# A minibinder against an acyl dehydratase

The target is an acyl dehydratase from Ectothiorhodospira.

Target sequence: MAPVTTPYYLEDLSPGMCFETEATTMTEADIIRFGREFDPQPHHVDPEAARHTLFGGLVASGWHTIGVMTALAVRSGMPLAEGQIGVGVEGIRFAKPVRPGDRIRLHLKILEARPRESRPGWGVVRVQWTGINQHDEVVVELQPSVLVRARDGEIAR

Starting minibinder: MMTKRELFEGEVPAGRTMLLLMASRSSGDPIEDFEYELIPQKNPNQALLKALNPETGYLATMFMELPDEDGGLPLHIKIKFERVDKKARRKKR

Every structure and outcome here is computed, so the verdicts reflect predicted interfaces rather than measured affinities.

## Strand 4 and the loop before it

Round 1 brings the binder replacement F81M, and predicted affinity for the target is maintained. F81, on strand 4, lies across the target's G86, V87 and G88, while methionine only grazes G86 and V87. Glycines leave the backbone exposed, which suits a flat ring, but the closer fit apparently counts for little. The starting sequence remains the working design.

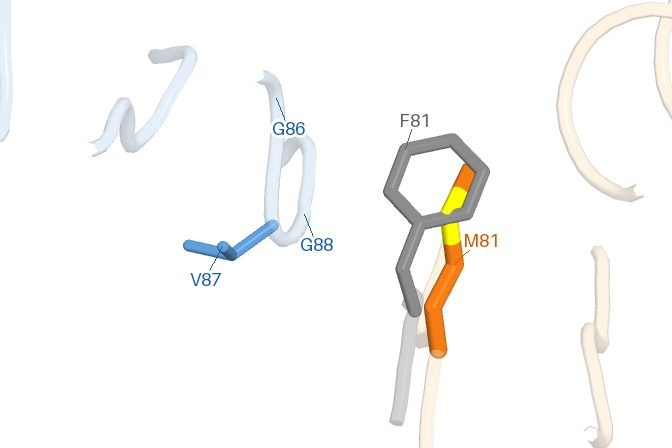
F81M beside the target's G86, V87 and G88, with the old side chain in gray, the new one in orange and target residues in blue. Each close-up shows one of several predicted models, with close polar atoms joined by dashes; some don't hold up in repeat predictions, and the text doesn't count them.

Carrying D70F, the binder is essentially unchanged in predicted binding. Neither residue at this loop position keeps steady contact with the target, so the new ring has no evident partner. Elsewhere, the binder's T17, P74 and K78 pick up the target's F38, R93 and E90 respectively, and F81 loses the target's G88, to no net benefit. D70 stays.

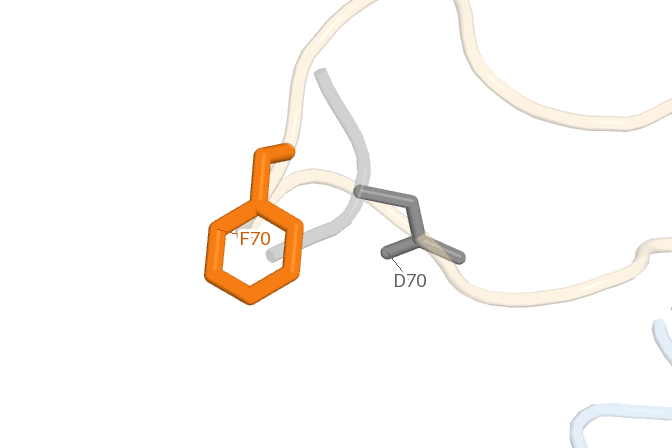
D70F, with the old binder laid onto the new pose and no target residue near enough to draw.

## Helix 1

For S26Y, the prediction is that binding is unaffected. The serine, on helix 1, hydrogen-bonds to the backbone of the target's G86, and tyrosine rests against that glycine instead. A small polar contact and a broad aromatic one seem roughly interchangeable here, and the serine is retained.

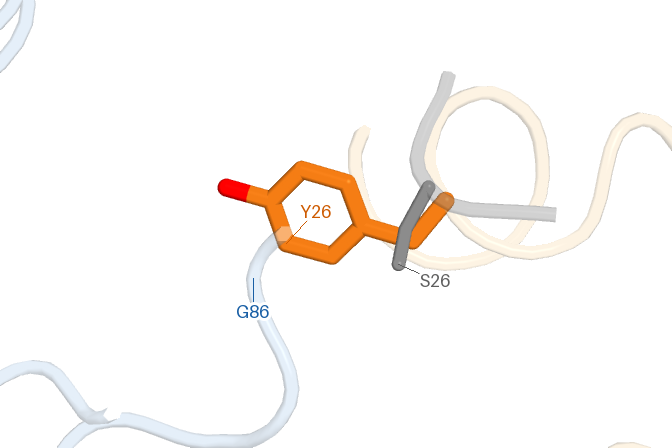
S26Y next to the target's G86.

Between the working design and the variant with both M18H and L21N, the working design is by far the better predicted binder. On helix 1, M18 touches the target's F38 and W63, and L21 also leans on F38. The variant cannot be placed reliably on the target. Polar side chains probably make a poor cover for this aromatic patch, though the blame cannot be divided between the replacements. Both are dropped.

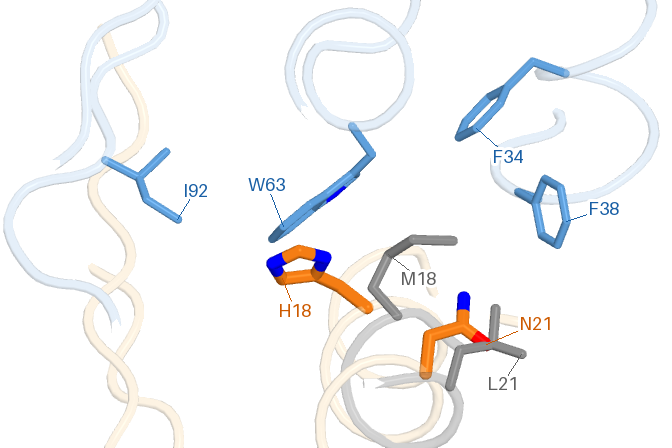
M18H and L21N near the target's F34, F38, W63 and I92, with the variant laid onto the earlier design's pose.

The E11V mutant is expected to bind less avidly than the working design. The binder's E11 sits close to the target's D39, so removing a negative charge might seem helpful, yet the valine variant finds no convincing binding position. The contacts do not explain this. Valine's weaker preference for helices may play a part, and E11 stays.

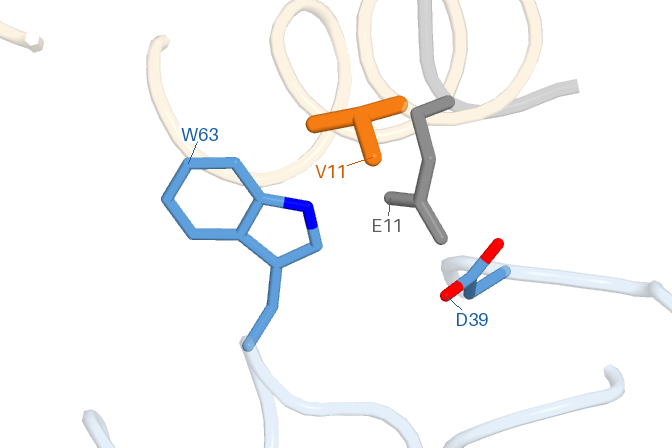
E11V with the target's D39 and W63.

## The strand pairing

Round 6 introduces I77V, and computed affinity holds steady. I77, on strand 4, forms backbone hydrogen bonding with the target's I92 while its side chain reaches W63, I92 and F94. Valine keeps the pairing and the I92 contact but falls short of both aromatics. A slightly smaller branched residue appears sufficient, but with no gain it is not adopted.

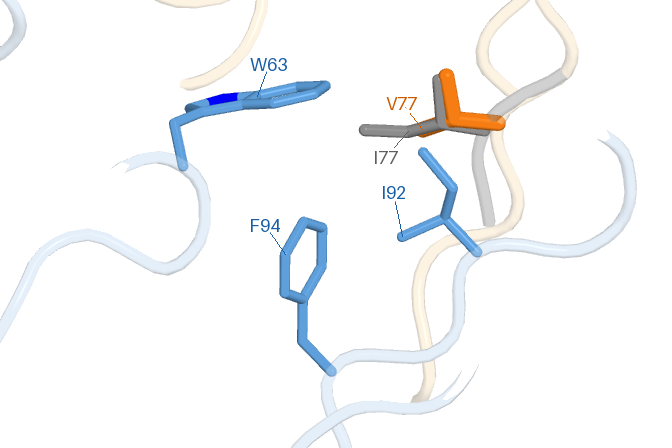
I77V among the target's W63, I92 and F94.

With H76Y, modelled binding is much the same as in the working design. The histidine on strand 4 lies against the target's R93, whereas tyrosine settles on G91. The binder's P74 takes up R93 and K78 meets the target's E90, while L7 loses the target's F55. These exchanges seem to balance, and H76 stays.

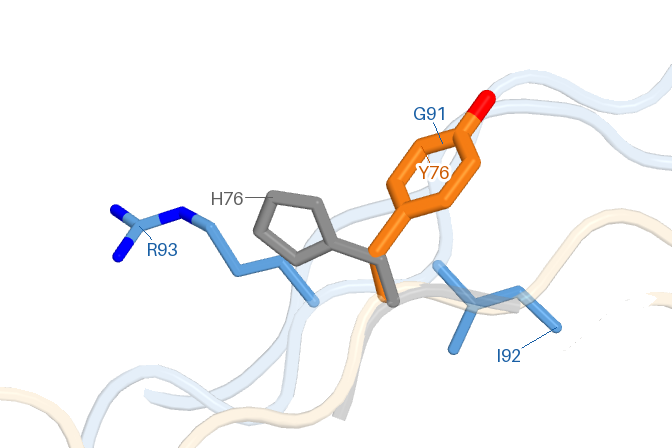
H76Y alongside the target's G91, I92 and R93.

## Helix 1 and the target's F55

The verdict on L7Y is improved predicted binding. The leucine on helix 1 touches the target's L54 and F55. Tyrosine concentrates on F55, and the binder's M2 moves onto L54. The binder's E11 also gains a hydrogen bond to the target's Q41, replacing one from the backbone of G10. Ring-against-ring contact may account for the gain, as may the adjustments around it. L7Y enters the working design.

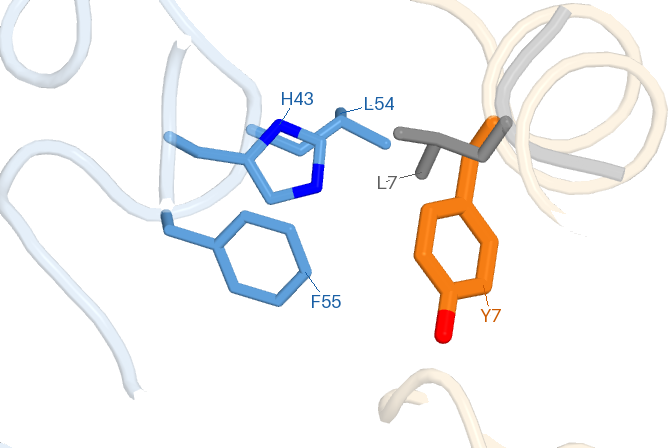
L7Y with the target's H43, L54 and F55.

## Along strand 4 and its leading loop

Of the working design and its I79A variant, the working design is predicted to bind better. I79, on strand 4, fits against the target's W63 and I92 and pairs through its backbone with V89. Alanine preserves the pairing but loses the side-chain contacts, probably leaving a hydrophobic gap. The binder's L73 also leaves the target's L54, and the bond to the target's Q41 reverts from E11 to G10. I79 is kept.

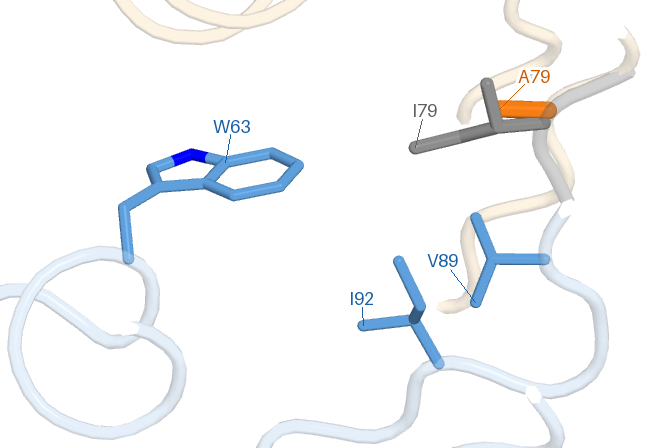
I79A facing the target's W63, V89 and I92.

The L75F mutant should bind far less avidly than the working design, by prediction. L75, in the loop before strand 4, nestles against the target's F94 and hydrogen-bonds to it backbone to backbone. Phenylalanine loses that bond and scarcely reaches F94, suggesting that the bulkier ring pushes the loop out of position. The binder's M2 and L73 both lose the target's L54, and the target's Q41 again swaps E11 for G10. The leucine stays.

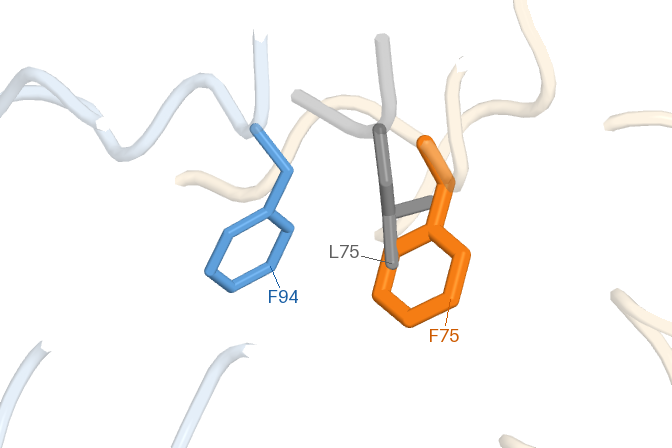
L75F beside the target's F94.

Round 11 tries K78P, and predicted affinity falls sharply. The lysine on strand 4 lies against the target's E90, but with proline no dependable complex emerges. Proline has no backbone NH and restricts the chain's geometry, so it probably disrupts the strand between I77 and I79, the binder residues that pair with the target. It is discarded.

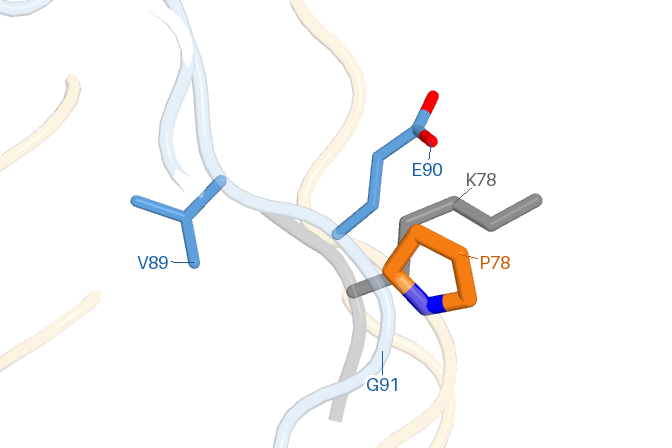
K78P opposite the target's V89, E90 and G91.

## Helix 1 at the target's D39

Carrying A14K, the binder is severely impaired in predicted binding. A14, on helix 1, sits directly against the target's D39. Lysine could in principle form a salt bridge there, but the variant's placement on the target becomes uncertain. The likely reading is that the helix approaches too closely to admit a long side chain, whatever its charge. A14 is retained.

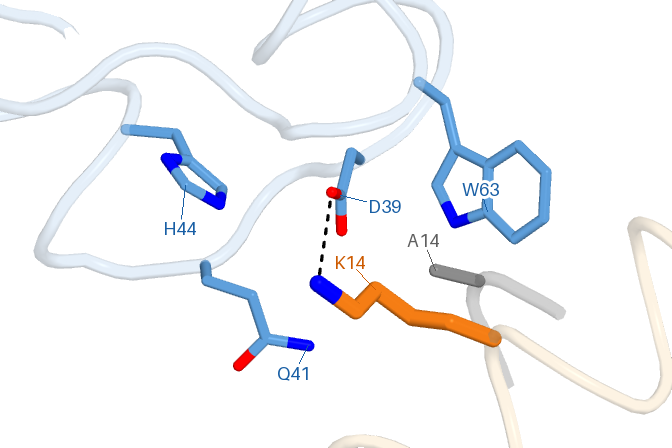
A14K near the target's D39, Q41, H44 and W63.

## The target's edge from E90 to A95

For I77F, the computed result is poorer binding. Phenylalanine keeps isoleucine's contacts with the target's W63, I92 and F94, as well as the backbone pairing with I92. Farther off, the bond to the target's Q41 passes from the binder's E11 to G10. The local contacts do not explain the loss, but since valine was tolerated earlier, the site may accept a smaller residue more readily than a larger one. I77 stays.

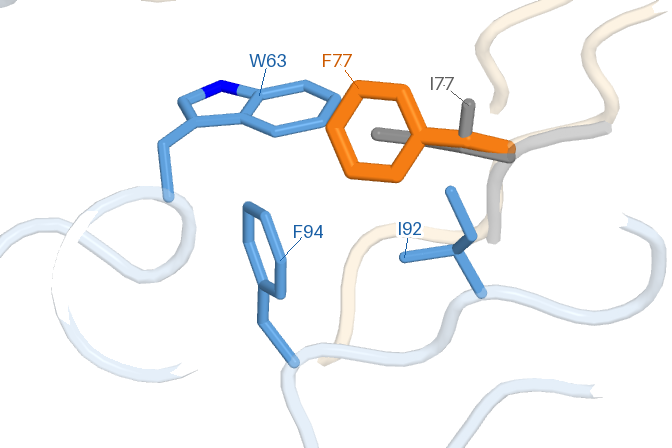
I77F among the target's W63, I92 and F94.

Between the working design and the K78N variant, the better predicted binder is the variant. Lysine's contact with the target's E90 gives way to a hydrogen bond from asparagine to the backbone of G91. The short amide seems well suited to this exposed stretch of main chain, and worth more than a positive charge near the glutamate. K78N joins L7Y in the working design.

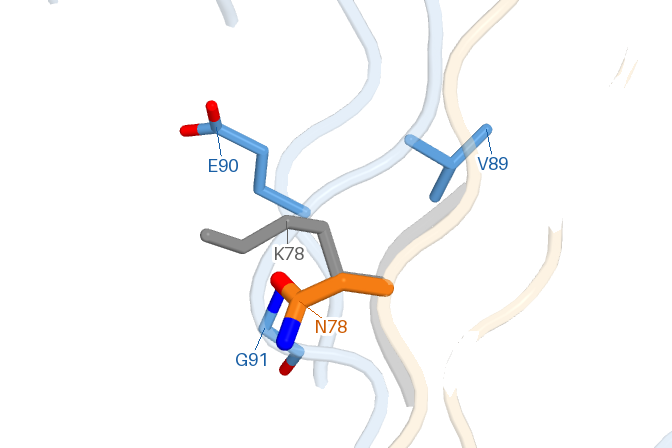
K78N opposite the target's V89, E90 and G91.

The L75I mutant is predicted to hold the target less tightly than the working design. Isoleucine loses leucine's backbone hydrogen bond to the target's F94 and only skims I92, R93 and F94, while the binder's M2 slips off the target's F55. The isomers are equal in size and similarly hydrophobic, so shape is the probable issue, with branching next to the backbone hindering the loop's approach. L75 is kept.

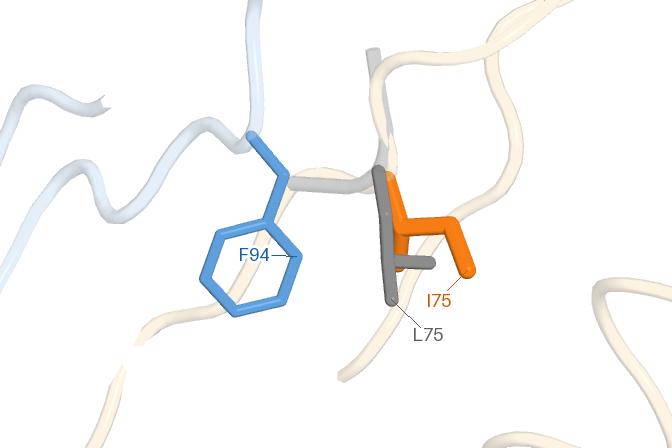
L75I beside the target's F94.

Round 16 combines P74V and H76Q, and predicted affinity improves. In the loop, proline touches the target's R93, and valine extends that contact to A95. At the start of strand 4, histidine rests on R93, whereas glutamine only brushes I92 and R93. The wider reach of valine or a less constrained loop could help, but neither replacement is tested alone, so the credit belongs to the pair. Both are carried forward.

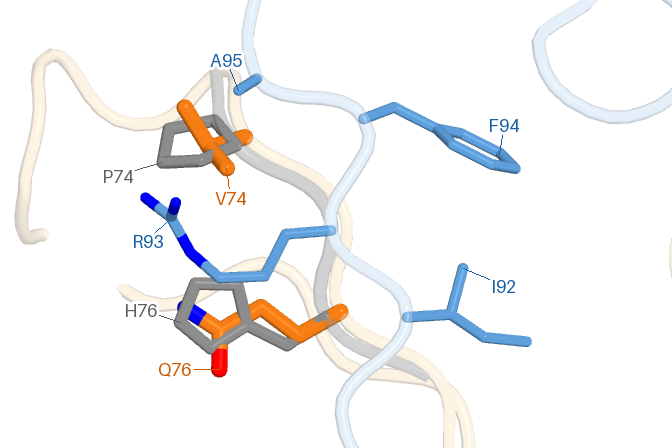
P74V and H76Q along the target's I92, R93, F94 and A95.

With N78T, the binder is weaker in modelled binding than the working design. Threonine gives up asparagine's hydrogen bond to the backbone of the target's G91 and leans on E90, as lysine did. The binder's S26 gains a bond to the backbone of the target's G86, which does not make up the difference. This supports the inference that reaching G91 is what favors asparagine, and N78 stays.

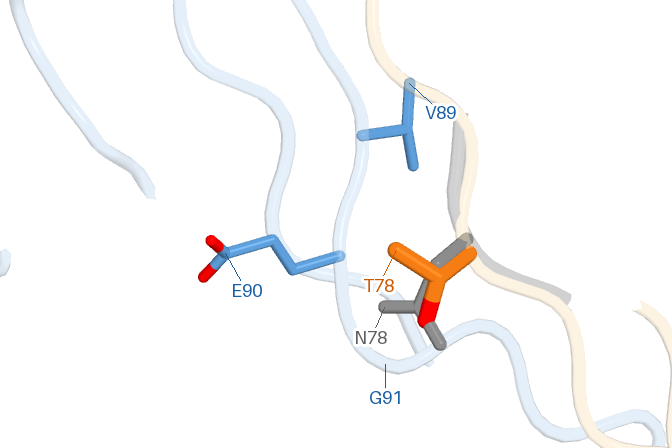
N78T opposite the target's V89, E90 and G91.

The verdict on L75P is much poorer predicted binding. Proline cannot donate a backbone hydrogen bond, and it loses both leucine's bond and its close fit to the target's F94. The binder's V74 moves onto F94 and Y7 reaches the target's H43, but M2, E11 and M18 lose the target's H43, Q41 and F38 respectively. Phenylalanine, isoleucine and proline all forfeit the bond to F94, which suggests that it helps seat the binder. L75 is retained.

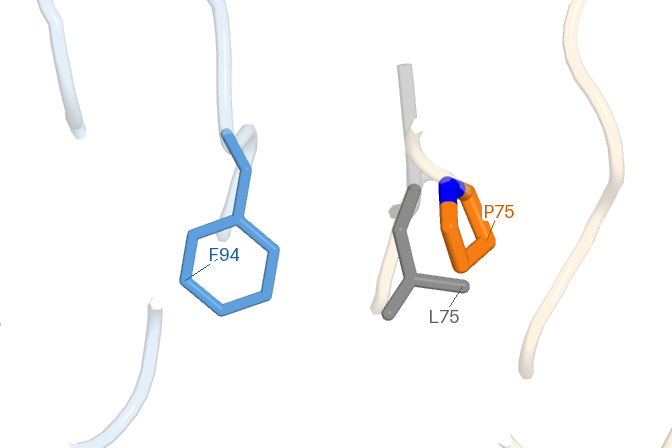
L75P beside the target's F94.

## The whole interface

The best design of the run carries L7Y, P74V, H76Q and K78N. It is predicted to bind far better than the starting design, and its interface is modelled with confidence.

Final sequence: MMTKREYFEGEVPAGRTMLLLMASRSSGDPIEDFEYELIPQKNPNQALLKALNPETGYLATMFMELPDEDGGLVLQINIKFERVDKKARRKKR

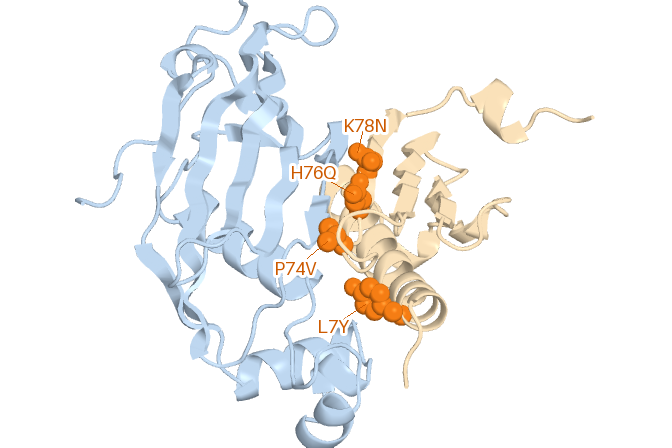
The final complex, with the target in pale blue, the binder in pale orange and the side chains that differ from the start as orange spheres.

The predictions favor a binder that pairs its backbone with the target's edge: L75 with F94, I77 with I92, I79 with V89 and F81 with V87. The preferred side chains are leucine at 75, a modest branched hydrophobe at 77, and isoleucine over alanine at 79, covering the target's W63, I92 and F94 between them. Asparagine at 78 adds a bond to the target's G91 backbone, and V74 with Q76 is favored as a pair.

On helix 1, the predictions favor tyrosine at 7 against the target's F55, glutamate at 11 near Q41, a small residue at 14 against D39, and hydrophobic M18 and L21 over the F38 and W63 patch. Binder positions 26, 70 and 81 tolerate the replacements tried.

They argue against proline at 75 or 78, phenylalanine at 75 or 77, isoleucine at 75, threonine at 78, and making 18 and 21 polar together. They also discourage choosing by charge alone, since both valine at 11 and lysine at 14 fare worse despite the nearby negative charge of the target's D39.